# Substitutions in an antibody Fv against an Amycolatopsis DUF4129 protein

The starting design is an antibody Fv, a paired heavy and light variable domain, with no reliably predicted position on its target. That target is a DUF4129 domain-containing protein from Amycolatopsis, possibly just one domain of it. All structures and outcomes here come from computation, not measurement.

Target: MAYVAVCAGPLVGFWLASKLPRLADALVDHYRSRRPVPEGPPIERIAADLRRVRLALERIPPRAPALRRRATEQAYDALLAQACRAVGEPQWLDTVPEGLEHEAERLRVEESLHRCGILR

Starting design: VH: QVQLQETGGGLVQPGASMKLSCKASGFTFTNYYLYWVRQRPGQGLEWVAWIGVRFGKTDYNDKVKGRATITRDTSSNTAYLQMSSLTSEDTAVYYCARRASERSYWGQGTTVTVSS VL: DIVLTQTPLTLPVSPGQRATISCRASQSVSAPHYSFLQWYQQKPGQPPKLLVYWGSKLASGVPARFSGSGSGTDFTLTIHPVEPEDFATYFCQQSLGDTLTFGGGTKLEIK

Numbering runs sequentially along each chain, and binder residues are marked heavy or light. Each trial builds on the best design so far and is compared with it.

## Trial 1: heavy R to S at position 99; light L to S at 96 and G to N at 97

Binding-wise, this variant is predicted to be impaired. CDR-H3 gives up a positive charge, while CDR-L3 loses a hydrophobic side chain and a flexible glycine. Neither version docks convincingly, so contacts cannot explain the result.

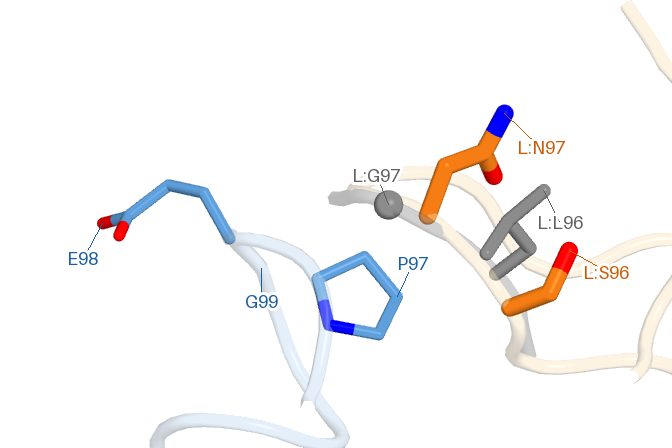
Light L to S at 96 and G to N at 97 near target P97, E98 and G99, with old side chains gray, new ones orange and target residues blue. Each close-up shows one of several predicted models, with close polar atoms joined by dashes; the text goes by what most predictions agree on, which may be fewer bonds.

## Trial 2: heavy F to H at position 55 and R to P at 99

This pair is likely a setback. Histidine makes the CDR-H2 ring more polar, and proline stiffens the base of CDR-H3. The pose remains uncertain, leaving the cause open.

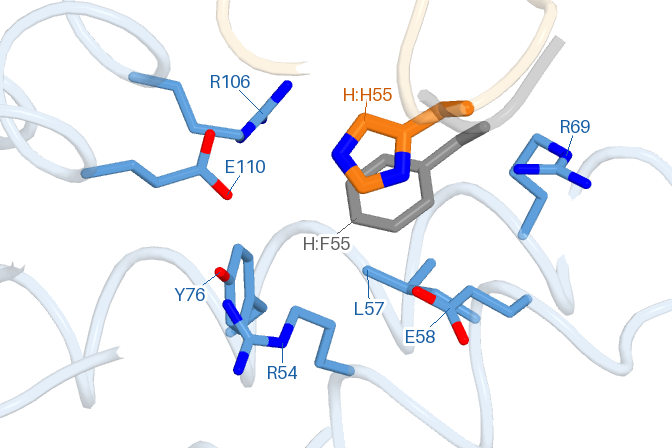
Heavy F to H at 55, with target residues including L57, R69 and Y76.

## Trial 3: heavy F to L at position 55; light Y to L at 53 and D to G at 98

If these substitutions are introduced, binding is expected to weaken. Leucines replace aromatic rings in CDR-H2 and the light framework, and CDR-L3 loses a negative charge. No dependable interface emerges.

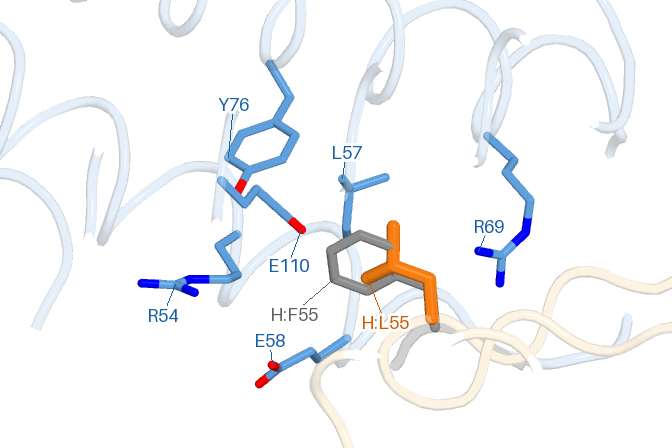
Heavy F to L at 55, with target residues including R54, L57 and Y76.

## Trial 4: heavy S to W at position 101; light F to I at 36 and L to G at 100

Upon these substitutions, the complex is predicted to form less readily. CDR-H3 gains a bulky ring while CDR-L1 and CDR-L3 lose hydrophobic bulk, and the Fv still finds no clear site.

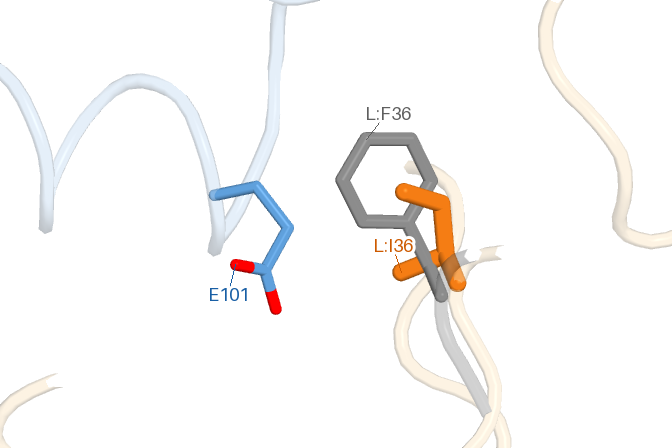
Light F to I at 36 and target E101, with the old binder laid onto the new pose.

## Trial 5: heavy A to P at position 100; light Y to H at 53

For predicted binding, this variant is impaired. Proline restricts the CDR-H3 backbone, and histidine shrinks a framework ring. Without a trustworthy pose, neither can be singled out.

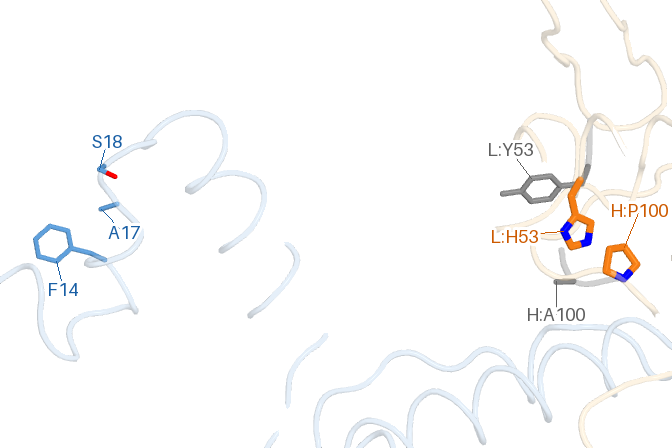
Light Y to H at 53 and heavy A to P at 100, with target F14, A17 and S18.

## Trial 6: heavy R to Y at position 54 and Y to I at 105; light Y to V at 34

This set is a predicted setback. CDR-H2 trades a charge for a ring, while tyrosines in CDR-H3 and CDR-L1 give way to branched side chains that cannot hydrogen bond. Placement stays unresolved.

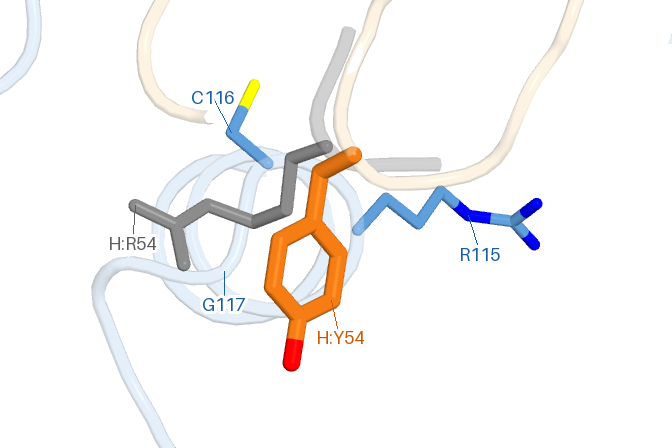
Heavy R to Y at 54 and target R115, C116 and G117, with the old binder laid onto the new pose.

## Trial 7: heavy Y to H at position 32, W to M at 50 and F to D at 55

With these substitutions, modelled binding weakens. All three reduce aromatic surface in CDR-H1 and CDR-H2, though there are no reliable contacts to show whether that is the reason.

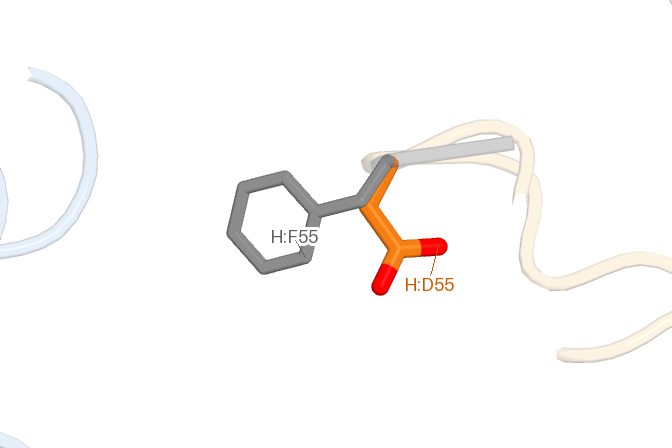
Heavy F to D at 55, with the old binder laid onto the new pose and no target residue close enough to draw.

## Trial 8: heavy R to G at position 103; light S to K at 95

The complex is expected to form less readily. A positive charge leaves CDR-H3 and another appears in CDR-L3, without settling the Fv on the target.

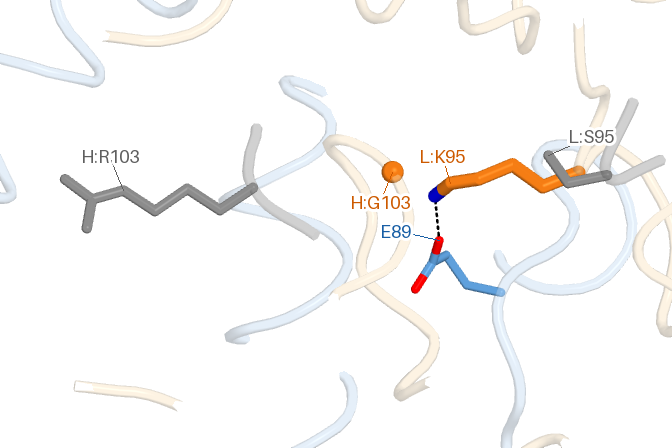
Light S to K at 95 and heavy R to G at 103 with target E89, the old binder laid onto the new pose.

## Trial 9: heavy N to D at position 31 and R to M at 99

Binding-wise, the computed result is an impaired variant. The substitutions, in CDR-H1 and CDR-H3, both make the binder more negative. Docking is too uncertain to link that to any target residue.

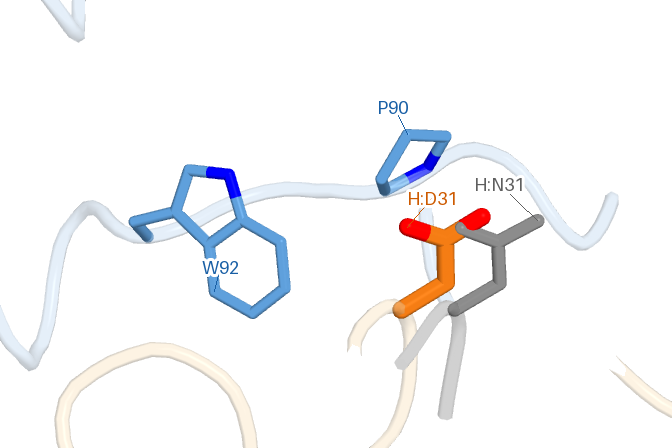
Heavy N to D at 31 and target P90 and W92, with the old binder laid onto the new pose.

## Trial 10: heavy F to Y at position 55; light S to H at 95

These two are likely a setback. CDR-H2 gains a hydroxyl and CDR-L3 a polar ring, but no definite partner can be assigned to either.

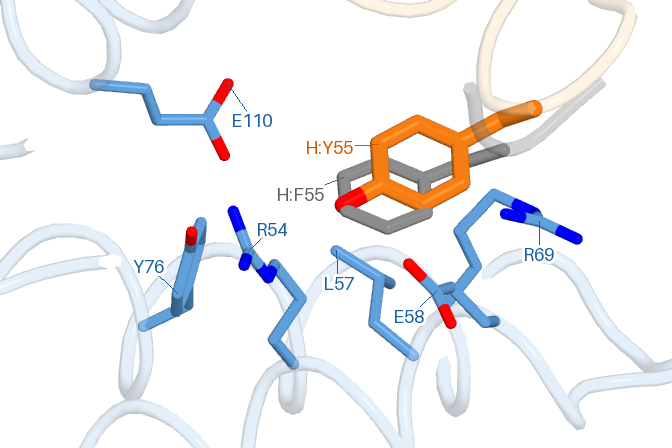
Heavy F to Y at 55, with target residues including L57, E58 and E110.

## Trial 11: heavy Y to S at position 33, K to R at 57 and R to Y at 103

If these go in, binding is predicted to weaken. CDR-H1 loses a ring, CDR-H2 keeps its charge, and CDR-H3 exchanges a charge for a ring. The pose is still in doubt, and the starting design remains the best design so far.

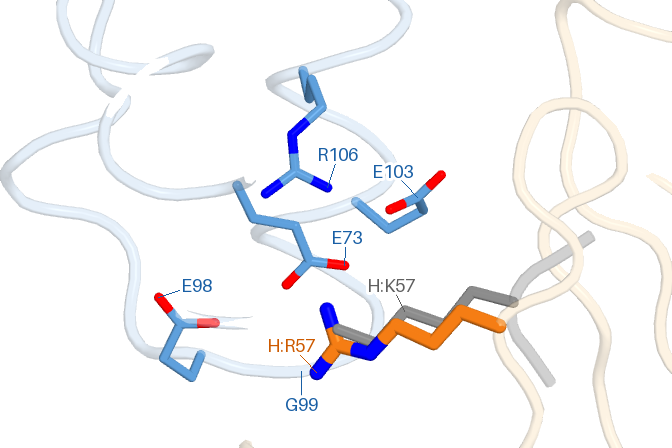
Heavy K to R at 57, with target residues including E73, E103 and R106.

## Trial 12: heavy G to V at position 52 and A to T at 100; light Y to H at 34

Upon these substitutions, the complex is predicted to form far more readily, and all three are carried forward. The Fv now has a credible pose. Heavy V52 in CDR-H2 rests against target E103, offering a nonpolar side chain where glycine has none. Light H34 in CDR-L1 lies against target W92, while heavy T100 in CDR-H3 makes no lasting contact. The two contacts may anchor the Fv from both chains, but no substitution can be credited alone.

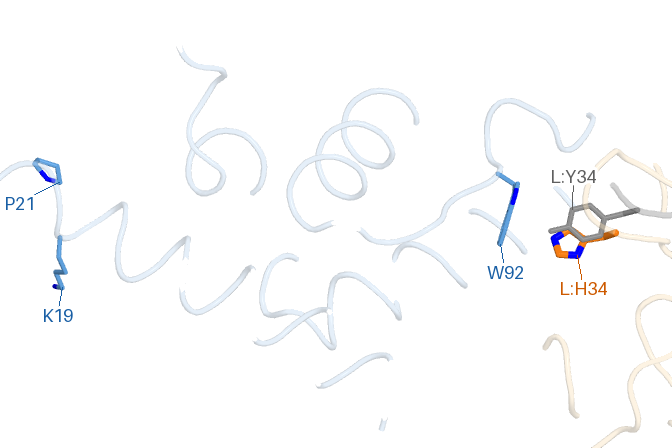
Light Y to H at 34, with target K19, P21 and W92.

## Trial 13: heavy Y to L at position 33 and S to T at 101

In predicted binding, this variant is greatly improved, and it becomes the best design so far. In CDR-H1, heavy Y33 touches target L100, A104 and L107, whereas leucine keeps only L100. In CDR-H3, heavy S101 has no consistent partner, but threonine, one methyl group larger, packs against target R108. One possibility is that the smaller residue at heavy 33 lets CDR-H3 approach the target helix more closely, although the two effects are not separated.

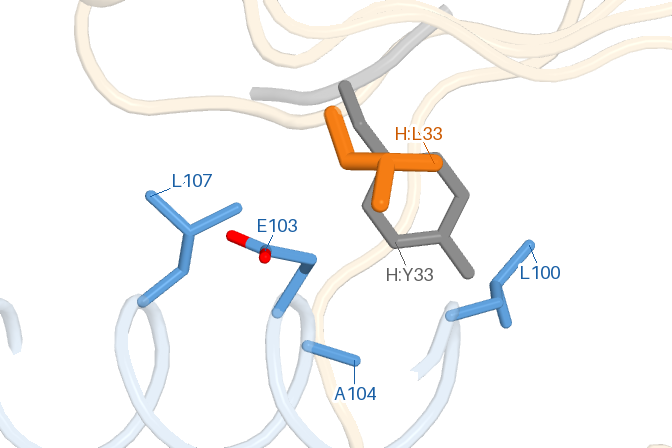
Heavy Y to L at 33, with target L100, E103, A104 and L107.

## Trial 14: heavy F to T at position 29 and E to D at 102; light F to T at 36

This set is likely an improvement, and it is kept. Heavy 29 in CDR-H1 has no regular target contact before or after. Heavy D102 in CDR-H3 packs against target R108, a residue of opposite charge, where the longer glutamate has no steady partner. Light T36 in CDR-L1 retains the phenylalanine's contacts with target P97 and E101 but loses V96.

The pose also shifts. Heavy L33 reaches target A104, and heavy W50 leaves target E103. Heavy R54 moves away from the target's own R54 and forms a salt bridge with target E103. Trading that repulsion for attraction may explain part of the gain.

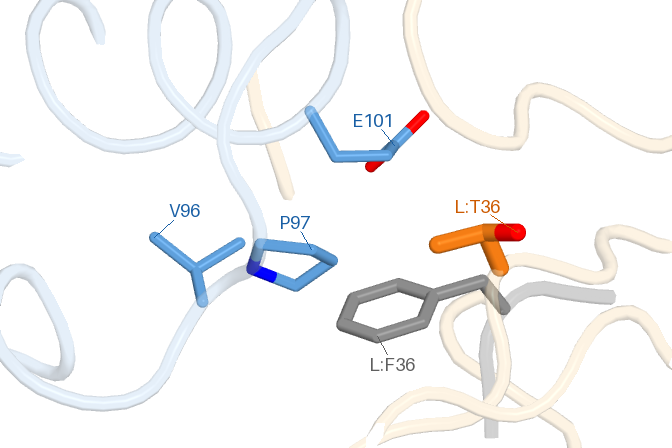
Light F to T at 36, with target V96, P97 and E101.

## Trial 15: heavy F to Y at position 55 and R to K at 99; light S to E at 95

With these substitutions, binding is expected to weaken, so they are dropped. The pose moves. In CDR-H2, heavy F55 contacts target L57 and E73. Tyrosine loses E73 but adds target R54, E58 and E110, with hydrogen bonds to E110 and, through backbone, to R69. Heavy N31 and L33 also gain contacts.

However, heavy K99 in CDR-H3 does not keep arginine's salt bridge with target E101, despite having the same charge. Light E95 in CDR-L3 loses serine's hydrogen bond to that glutamate and rests on target L100 instead, plausibly because the two acids repel. Heavy R54 also loses its bridge to target E103. These losses appear to outweigh the added contacts.

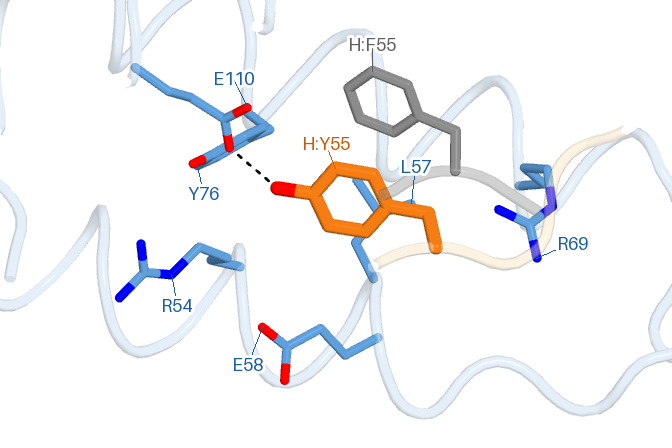
Heavy F to Y at 55 with target residues including L57, R69 and E110, the old binder laid onto the new pose.

## Trial 16: heavy V to T at position 52, D to M at 102 and Y to R at 105

The complex is predicted to form less readily, and the best design so far stands. Heavy T52, shaped much like valine, still touches target E103. Heavy M102 keeps target R108 and reaches W92, but no longer offers a negative charge. At the end of CDR-H3, heavy R105 loses tyrosine's hydrogen bond to target E111 and finds no replacement, even though its charge might seem suitable.

Heavy T29 and N31 gain contacts, but heavy L33 leaves target A104, and heavy R54 exchanges its E103 bridge for a position near target R54. The poorer polar pairing is a plausible cause.

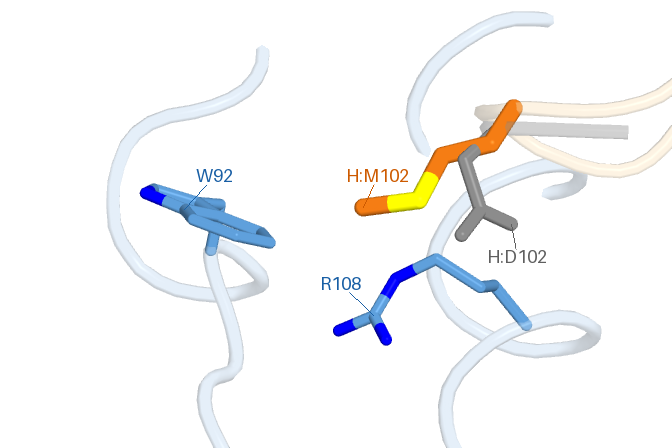
Heavy D to M at 102, with target W92 and R108.

## Trial 17: heavy R to N at position 99, T to L at 101 and R to K at 103

Binding-wise, this variant is predicted to be severely impaired, and it is discarded. All three CDR-H3 positions lose steady contact. Heavy N99, short and neutral, cannot keep the salt bridge with target E101. In the best design so far, heavy T101 hydrogen bonds to the backbone of target A104 and E105 and to the E105 side chain, and packs against R108. Leucine, bulkier and lacking a hydroxyl, keeps none of this.

Heavy R54 again loses its bridge to target E103. Removing heavy R103's like-charge approach to target R115 and adding heavy N31 contacts apparently cannot compensate.

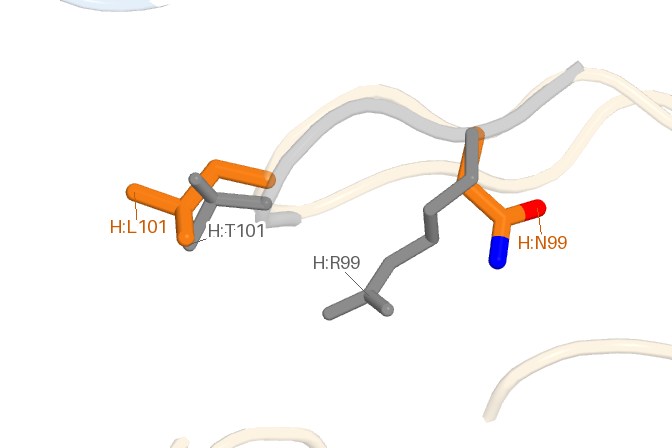
Heavy T to L at 101 and R to N at 99, with the old binder laid onto the new pose and no target residue close enough to draw.

## The final design

The best design overall comes from trial 14 and carries the substitutions of trials 12, 13 and 14. It has a confidently modelled interface and is predicted to bind far better than the starting design.

Final design: VH: QVQLQETGGGLVQPGASMKLSCKASGFTTTNYLLYWVRQRPGQGLEWVAWIVVRFGKTDYNDKVKGRATITRDTSSNTAYLQMSSLTSEDTAVYYCARRTTDRSYWGQGTTVTVSS VL: DIVLTQTPLTLPVSPGQRATISCRASQSVSAPHHSTLQWYQQKPGQPPKLLVYWGSKLASGVPARFSGSGSGTDFTLTIHPVEPEDFATYFCQQSLGDTLTFGGGTKLEIK

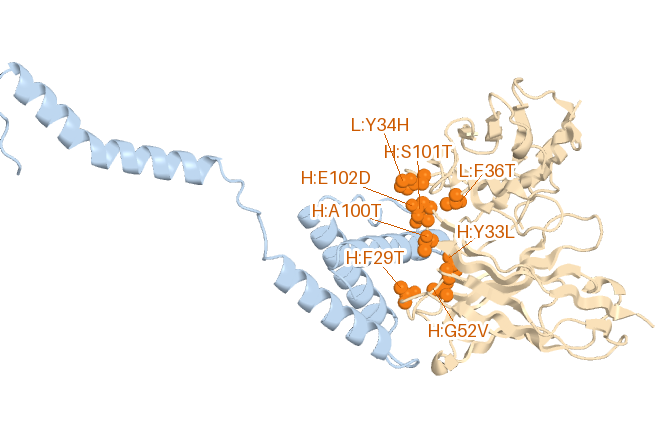
The whole final complex, with the target pale blue, the binder pale orange and side chains that differ from the start as orange spheres.

## What this target wants from a binder

The predictions favor a binder that supplies polar partners along the glutamate-rich target helix from L100 to R115. Target E101 is central, taking a salt bridge from heavy R99 and hydrogen bonds from light Q38, W54 and S95. Heavy R54 bridges target E103 and E110, and heavy Y105 hydrogen bonds to target E111. A small hydroxyl-bearing residue suits heavy 101, where threonine bonds to target A104 and E105. Heavy T100, T101 and D102 all lie against target R108.

Packing completes the interface. Heavy L33 and V52 provide compact nonpolar contacts with target A104 and E103, while aromatic heavy W50 and F55 cover target L100 and L57. Light H34, T36 and W54 meet the target loop spanning W92 to P97, and light G97 bonds to target L100 backbone to backbone.

The predictions disfavor replacing heavy R99, even with lysine, or placing an acid at light 95. They also argue against a large hydrophobic residue at heavy 101, losing the tyrosine at heavy 105, and changes that pull heavy R54 off target E103. Every trial combines substitutions, so these position-level preferences remain inferences.